How can a small helical protein hold a surface that mixes exposed aromatic rings with charged side chains, much of it on loops? Covering a ring can shelter it from water, but covering a charge is costly unless a polar partner replaces the water it loses. Our target, a gamma-glutamylcyclotransferase family protein from Echinicola, poses both problems at once.

Target sequence: MNLVFVYGTLLKETTHAIPKLFHQKSVFVTEAFTYGKLFQVSYYPGLVLTPPSLDKVYGQVFRISEIEKVLLALDKYEEAGPSFPYPQEYKRTMITVYDLQSSEPMKCWAYLYNLPTENLEQIVTGKFTQR

Starting binder, 83 residues: MKEYRELTDEEKEELAEELEEEIDEAEESGEISEEDIEEMKYQLRMVREAVHRRGSYPLYRFLRWLRDNFGDVFDDVIDKYLR

Co-folded model of the target and the binder:
Amino acid sequence: MNLVFVYGTLLKETTHAIPKLFHQKSVFVTEAFTYGKLFQVSYYPGLVLTPPSLDKVYGQVFRISEIEKVLLALDKYEEAGPSFPYPQEYKRTMITVYDLQSSEPMKCWAYLYNLPTENLEQIVTGKFTQR
Amino acid sequence: MKEYRELTDEEKEELAEELEEEIDEAEESGEISEEDIEEMKYQLRMVREAVHRRGSYPLYRFLRWLRDNFGDVFDDVIDKYLR
Repeated sequence: MNLVFVYGTLLKETTHAIPKLFHQKSVFVTEAFTYGKLFQVSYYPGLVLTPPSLDKVYGQVFRISEIEKVLLALDKYEEAGPSFPYPQEYKRTMITVYDLQSSEPMKCWAYLYNLPTENLEQIVTGKFTQR
Repeated sequence: MKEYRELTDEEKEELAEELEEEIDEAEESGEISEEDIEEMKYQLRMVREAVHRRGSYPLYRFLRWLRDNFGDVFDDVIDKYLR
């Protein structure tokens, strides 16, 4: 599947190589949510999935025209994968998200937070706002 | 070993101050856009607030972002802390 769910800082960085490549190769599909909790890690957030509950994380789905090239760039940007230093904050995972209006399920790539969250503040709205 | 070392509280503060100075110098040079300078200042402020409870990972992520997007400008500080 060539869909990516974005809930964090990638939406705002259009002037840099990795965000620029994502922007150039992506077409907005829909607003969506997944069941999970959103945490304020620092200036950037982290998504952890939960079973269906009242906790939802909101974001946007994009279709990617060069999925393999873009995922390589995103993996480098997130340092997700076995070639990157430990501990790794994010893991690229295929997840189910739901269209915000229709609730239709979609399989999307997403970068899930991969470190402990017990000392992080939850963004209870499930919506990341930068600045 | 593929591992970031945990910095002491003193090292974290020294790095943050060094980054603040480097960002100010980059701002004065005019070679980096005002939008990017504002983003750097925002990210560093958020990182400084985070490191006392989350360890050094936010600083390393910020350094990687500088390296990958502005590497030659911040080489001195990046070479001290990244491989």

All structures and binding outcomes here are computed predictions, with no measured affinities behind them. Each step makes one or more substitutions in the best binder so far, the template, and is judged against it.

Y42, in the binder's second helix, lies against target Y43 and R131. What does Y42K do?

Result: the variant is a poorer predicted binder, with no reliable placement on the target. Lysine removes a ring and brings positive charge near an arginine, and either could be responsible.

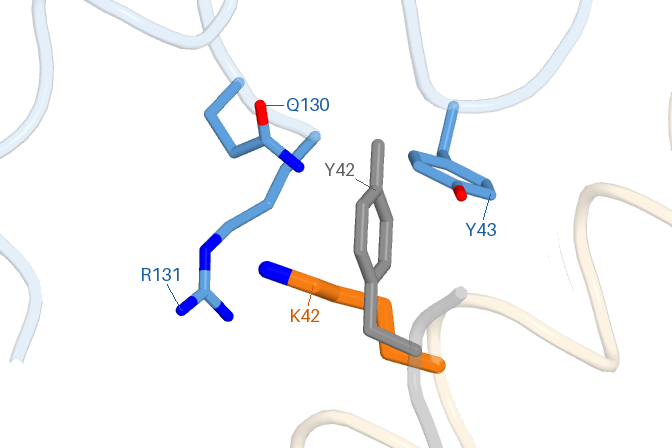
Y42K near target Y43, Q130 and R131, with the old side chain gray, the new one orange and target residues blue. In every panel, a dashed line is a polar contact in that particular model; the text goes by what most predictions agree on, which may be fewer bonds.

In the same helix, A50 touches target S42. What happens when A50S adds a hydroxyl?

Result: A50S comes out ahead in the prediction and enters the template. Serine keeps the contact and adds a hydrogen bond to target S42, probably gaining a polar partner for very little extra bulk.

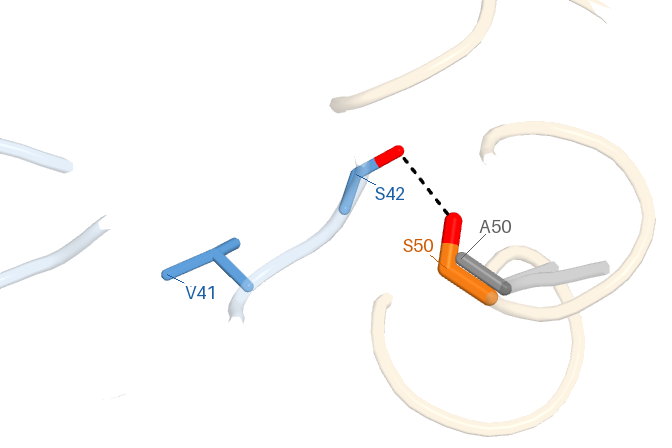
A50S beside target V41 and S42.

Binder Y42 now touches target R131, M46 covers target Q40, S42 and Y43, and R64, in the third helix, forms a salt bridge with target E79. How do Y42H, M46F and R64N fare together?

Result: the trio is predicted to destabilize the complex, and its position is uncertain. Asparagine cannot supply arginine's charge, but the blame cannot be assigned to one substitution.

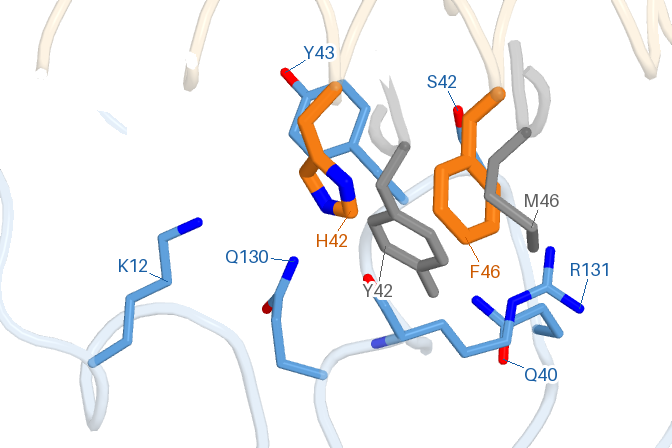
M46F and Y42H with target K12, Q40, S42, Y43, Q130 and R131.

Along the third helix, P58 meets target S42, F62 meets target Y43, and N69 touches target T15 and H16, hydrogen-bonding to the histidine's backbone. What follows from P58D, F62Y and N69D?

Result: this is a far poorer predicted binder, without a dependable docking arrangement. Partly burying new carboxylates may be costly, though the added hydroxyl could also contribute.

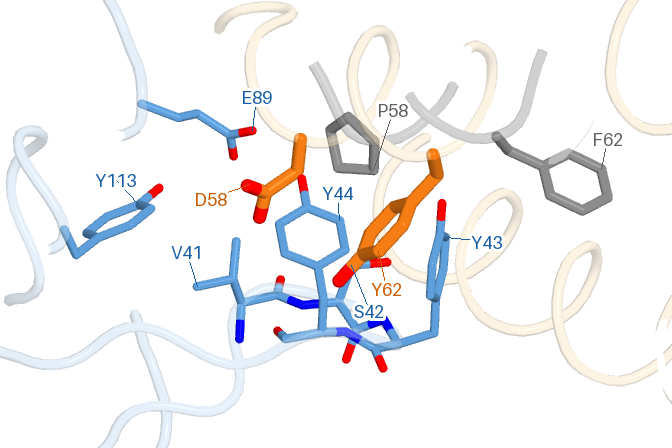
P58D and F62Y, laid onto the template's pose, with target V41, S42, Y43, Y44, E89 and Y113.

Y4, in the binder's N-terminal loop, hydrogen-bonds to target E79 and touches P85. Binder E39 forms salt bridges with target K12 and R131, as R64 does with target E79. What about Y4H, E39L and R64Y?

Result: the combination falls far behind in the prediction, and no trustworthy pose emerges. One possible cause is that both binder partners of target E79 change at once.

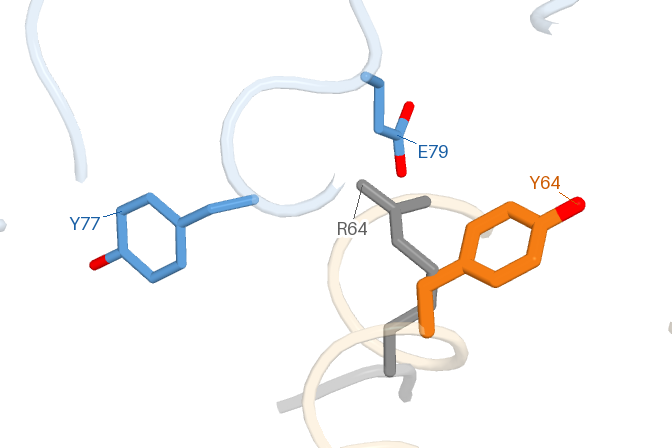
R64Y near target Y77 and E79.

Y57, in the third helix, touches target P87, E89 and L115 and hydrogen-bonds to the backbone of P87. How does Y57I compare?

Result: Y57I is predicted to stabilize the complex and is carried forward. Isoleucine still touches target P87 and E89 but loses L115 and the hydrogen bond. The contacts do not explain the gain; a compact side chain may simply fit better.

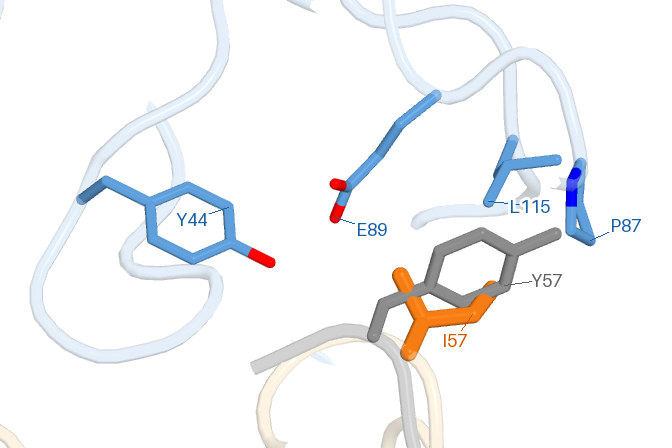
Y57I among target Y44, P87, E89 and L115.

Binder Y42 rests against target R131. What does the larger ring of Y42W do?

Result: the prediction puts it behind the template. Tryptophan reaches target Y43 as well as R131, so the contacts offer no clear reason for the loss.

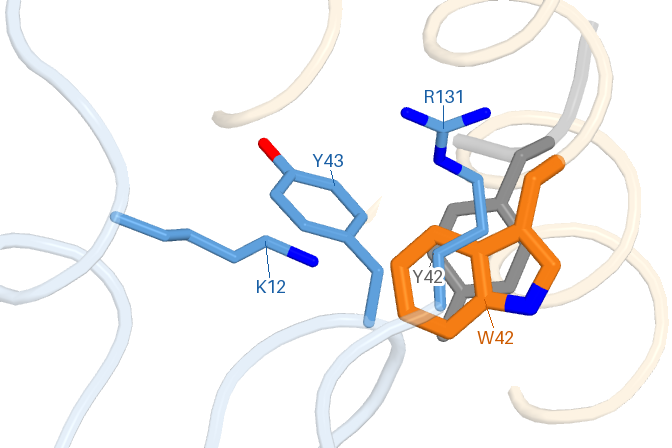
Y42W with target K12, Y43 and R131.

Binder R64 lies along target E79 and pairs with its charge. What happens with R64A alone?

Result: R64A is a poorer predicted binder. Alanine scarcely reaches the glutamate, which suggests that arginine's length and charge are useful here.

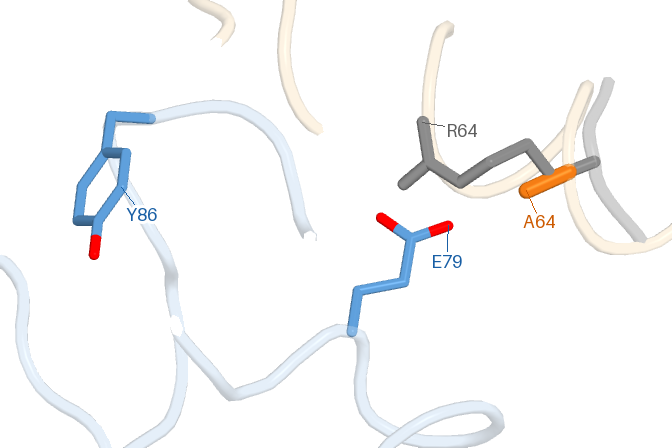
R64A near target E79 and Y86.

Binder Y4 now only grazes target P85, Y86 and P87. In the second helix, Q43 touches target Y43, while R54 hydrogen-bonds to target Y113 and touches L115 and L120. What do Y4R, Q43M and R54A do together?

Result: they make a better predicted binder, and all three join the template. R4 forms a salt bridge with target E79 and touches P85, while its backbone hydrogen-bonds with that of target Y86. M43 stays against target Y43, and A54 merely brushes target V41 and L120. Elsewhere, binder M46 gains a backbone hydrogen bond to target S42, and binder P58 reaches target Y44. Anchoring the loop plausibly helps, but the credit is shared.

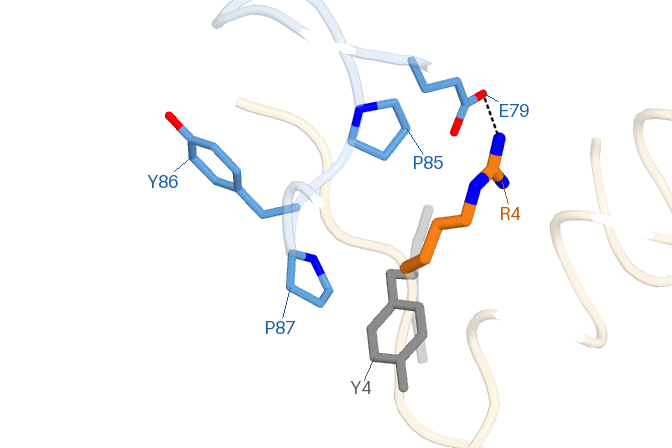
Y4R with target E79, P85, Y86 and P87.

Binder Y42 touches target R131, R53 in the second helix touches target N119, and F62 touches target Y43. How do Y42W, R53K and F62M perform?

Result: the set is predicted to destabilize the complex greatly. W42 reaches target Y43 and R131, M62 still meets Y43, and K53 finds no lasting partner. Binder E39 gains a salt bridge with target R131, but M46 loses target S42 and V47 loses target Y43. The second helix may be sitting less snugly.

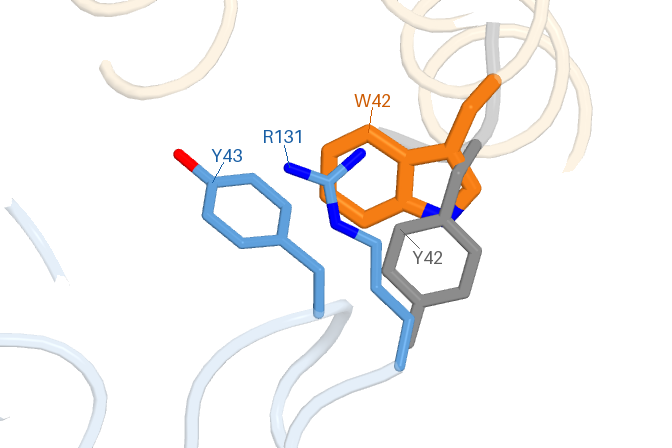
Y42W against target Y43 and R131.

From the same template, take Y42W and R53K with W65F, where the third helix's W65 lies against target H16. What happens this time?

Result: this set comes out ahead in the prediction and becomes the template. W42 touches target Y43 and R131, K53 holds target N119, and F65 keeps target H16, although binder M46 loses its backbone hydrogen bond to target S42. The contrast with the previous step suggests that keeping F62, introducing F65, or both matter. Tryptophan at 42, unfavorable alone in an earlier template, is at least tolerated here.

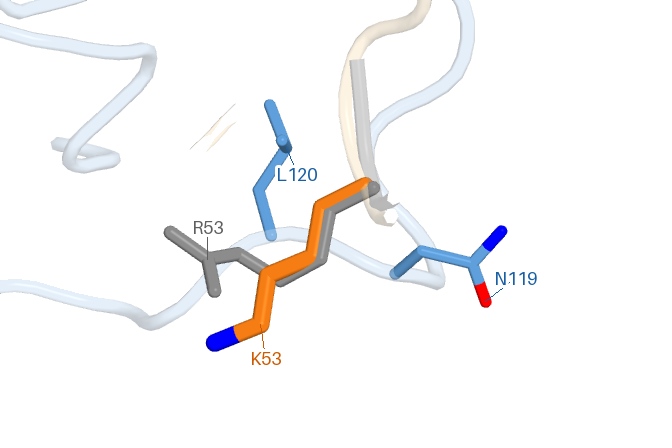
R53K beside target N119 and L120.

In the N-terminal loop, K2 touches target P85 and pairs its backbone with that of target Y86. What does K2R do?

Result: predicted binding is essentially unchanged, and the template keeps lysine. Arginine trades target P85 for a hydrogen bond to the backbone of target P82. The pairing with Y86 survives and may matter more than the choice of basic side chain.

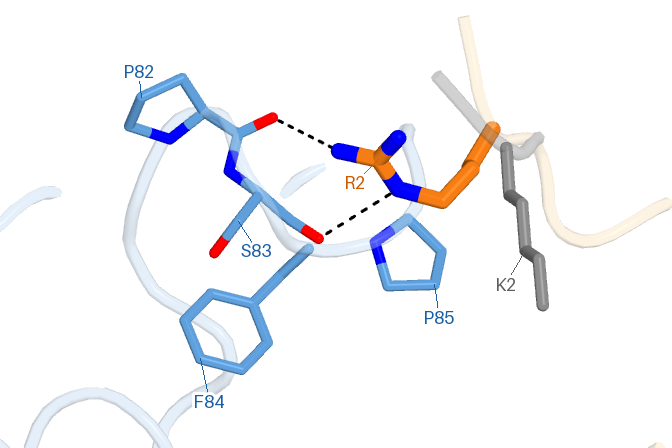
K2R near target P82, S83, F84 and P85.

R61, in the third helix, lies against target Y44 and forms salt bridges with target E78 and E89. How does R61M fare?

Result: R61M lands far behind in the prediction. Methionine keeps target Y44 and makes a backbone hydrogen bond to target Y43, but the salt bridges vanish, probably leaving the glutamates poorly compensated. Binder K2 also loses target P85, and R64 loses its hydrogen bond to the backbone of target Y77.

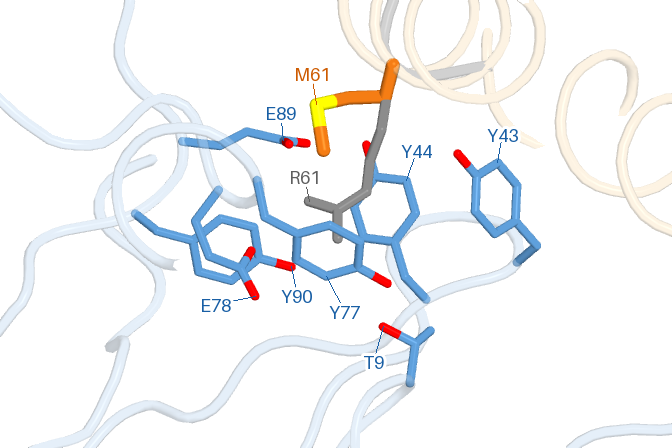
R61M among target T9, Y43, Y44, Y77, E78, E89 and Y90.

Binder E3 and D36 only skim target Y86 and H16, respectively, while R4 engages target E79, P85 and Y86. What comes of E3I, R4A and D36E?

Result: together they give a poorer predicted binder. I3 has no consistent contact, A4 grazes target P85, and E36 grazes target T15. Binder R61 gains a hydrogen bond to the backbone of target Y77, but M1 and K2 lose their hold on target P85 and Y86. Removing R4 may release the loop, though this step does not isolate it.

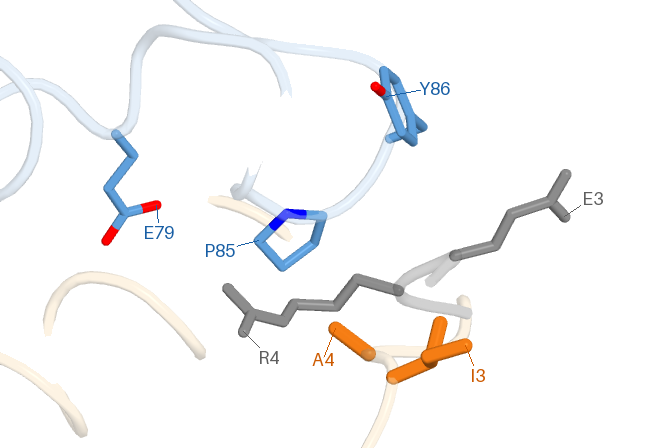
R4A and E3I near target E79, P85 and Y86.

Binder K2 holds target P85 and Y86, R61 engages target Y44, E78 and E89, and F62 touches target Y43. What about K2P, R61F and F62W?

Result: these are predicted to destabilize the complex severely, leaving its geometry unresolved. Proline lacks a backbone NH, phenylalanine lacks charge and tryptophan needs more room; any could contribute.

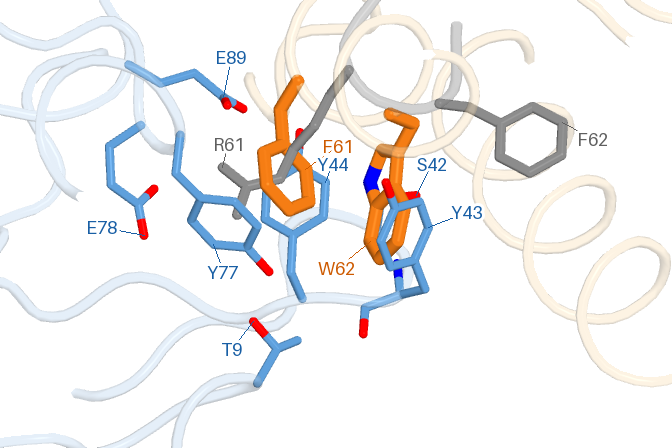
R61F and F62W, laid onto the template's pose, with target T9, S42, Y43, Y44, Y77, E78 and E89.

E39, in the second helix, now hydrogen-bonds to target H16 and touches R131. What does E39L do alone?

Result: the prediction is about level, so E39 stays. Leucine keeps target R131, while binder D36 picks up a hydrogen bond to target H16, perhaps compensating for the one lost.

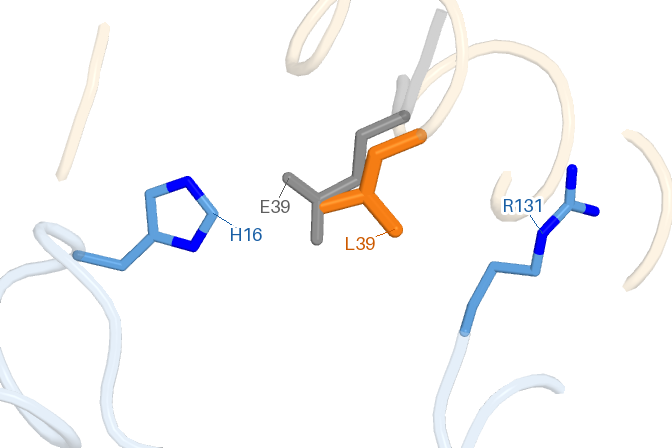
E39L with target H16 and R131.

Binder R61 spans target Y44, E78 and E89. How does R61F behave on its own?

Result: it comes out behind in the prediction. The ring touches target Y44, E79 and Y90 but forms no salt bridges. That wider contact may explain why it suffers less than methionine, yet neither appears to replace the charge.

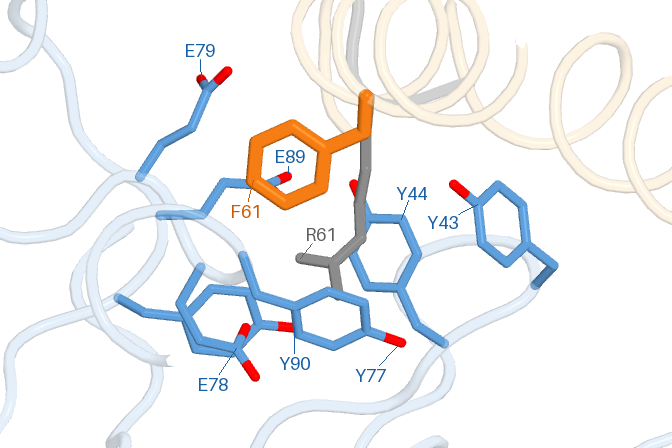
R61F among target Y43, Y44, Y77, E78, E79, E89 and Y90.

Binder R4 pairs with target E79, touches P85 and shares backbone hydrogen bonding with Y86. What does R4V do?

Result: R4V is a poorer predicted binder. Valine hardly reaches target P85, and binder M1 and K2 again let go of the target loop. New links from binder K53 to target E121 and from R61 to the backbone of target Y77 do not make up the loss. As with alanine, the likely lesson is that R4's salt bridge steadies its neighbors too.

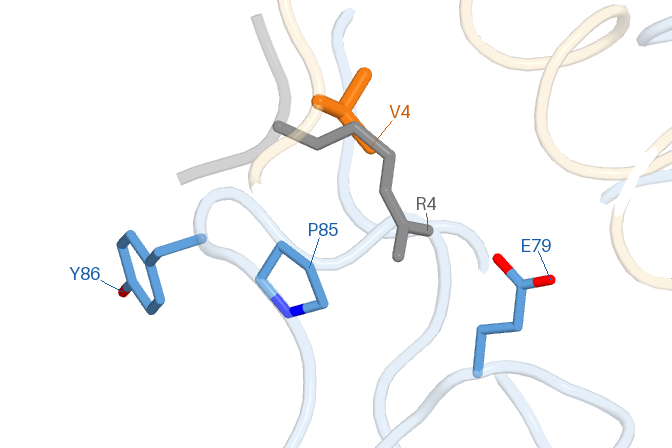
R4V near target E79, P85 and Y86.

The best design carries Y4R, Y42W, Q43M, A50S, R53K, R54A, Y57I and W65F. It is a far better predicted binder than the start, with a confidently modelled interface.

Final binder: MKERRELTDEEKEELAEELEEEIDEAEESGEISEEDIEEMKWMLRMVRESVHKAGSIPLYRFLRFLRDNFGDVFDDVIDKYLR

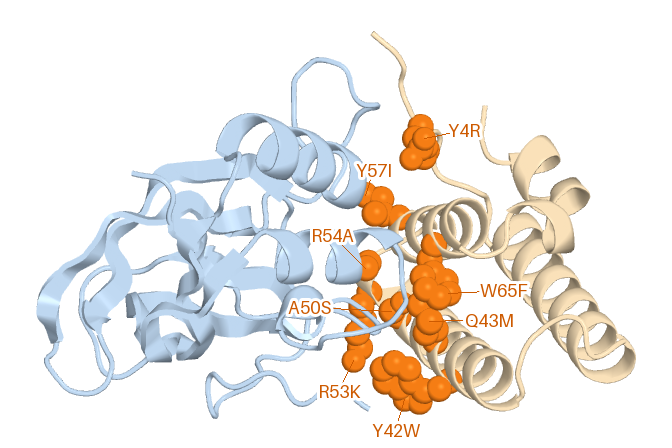
The final complex, with the target pale blue, the binder pale orange and side chains that differ from the start as orange spheres.

What, then, does this target want? The predictions favor long, positively charged side chains facing its glutamates: binder R61 for target E78 and E89, and R4 and R64 for target E79, with the binder's N-terminal backbone paired to target Y86. They favor a nonpolar cover for target Y43, supplied by binder W42, M43, M46, V47 and F62, although these are not each shown to be optimal. A small hydroxyl at binder position 50 suits target S42, isoleucine at 57 suits target P87, and the favored design keeps a ring at 65 against target H16. Positions 2 and 39 allow some latitude. The predictions argue against uncharged replacements for those arginines, against lysine at 42 and, less certainly because other substitutions came with them, against changes to F62 or aspartates at 58 and 69.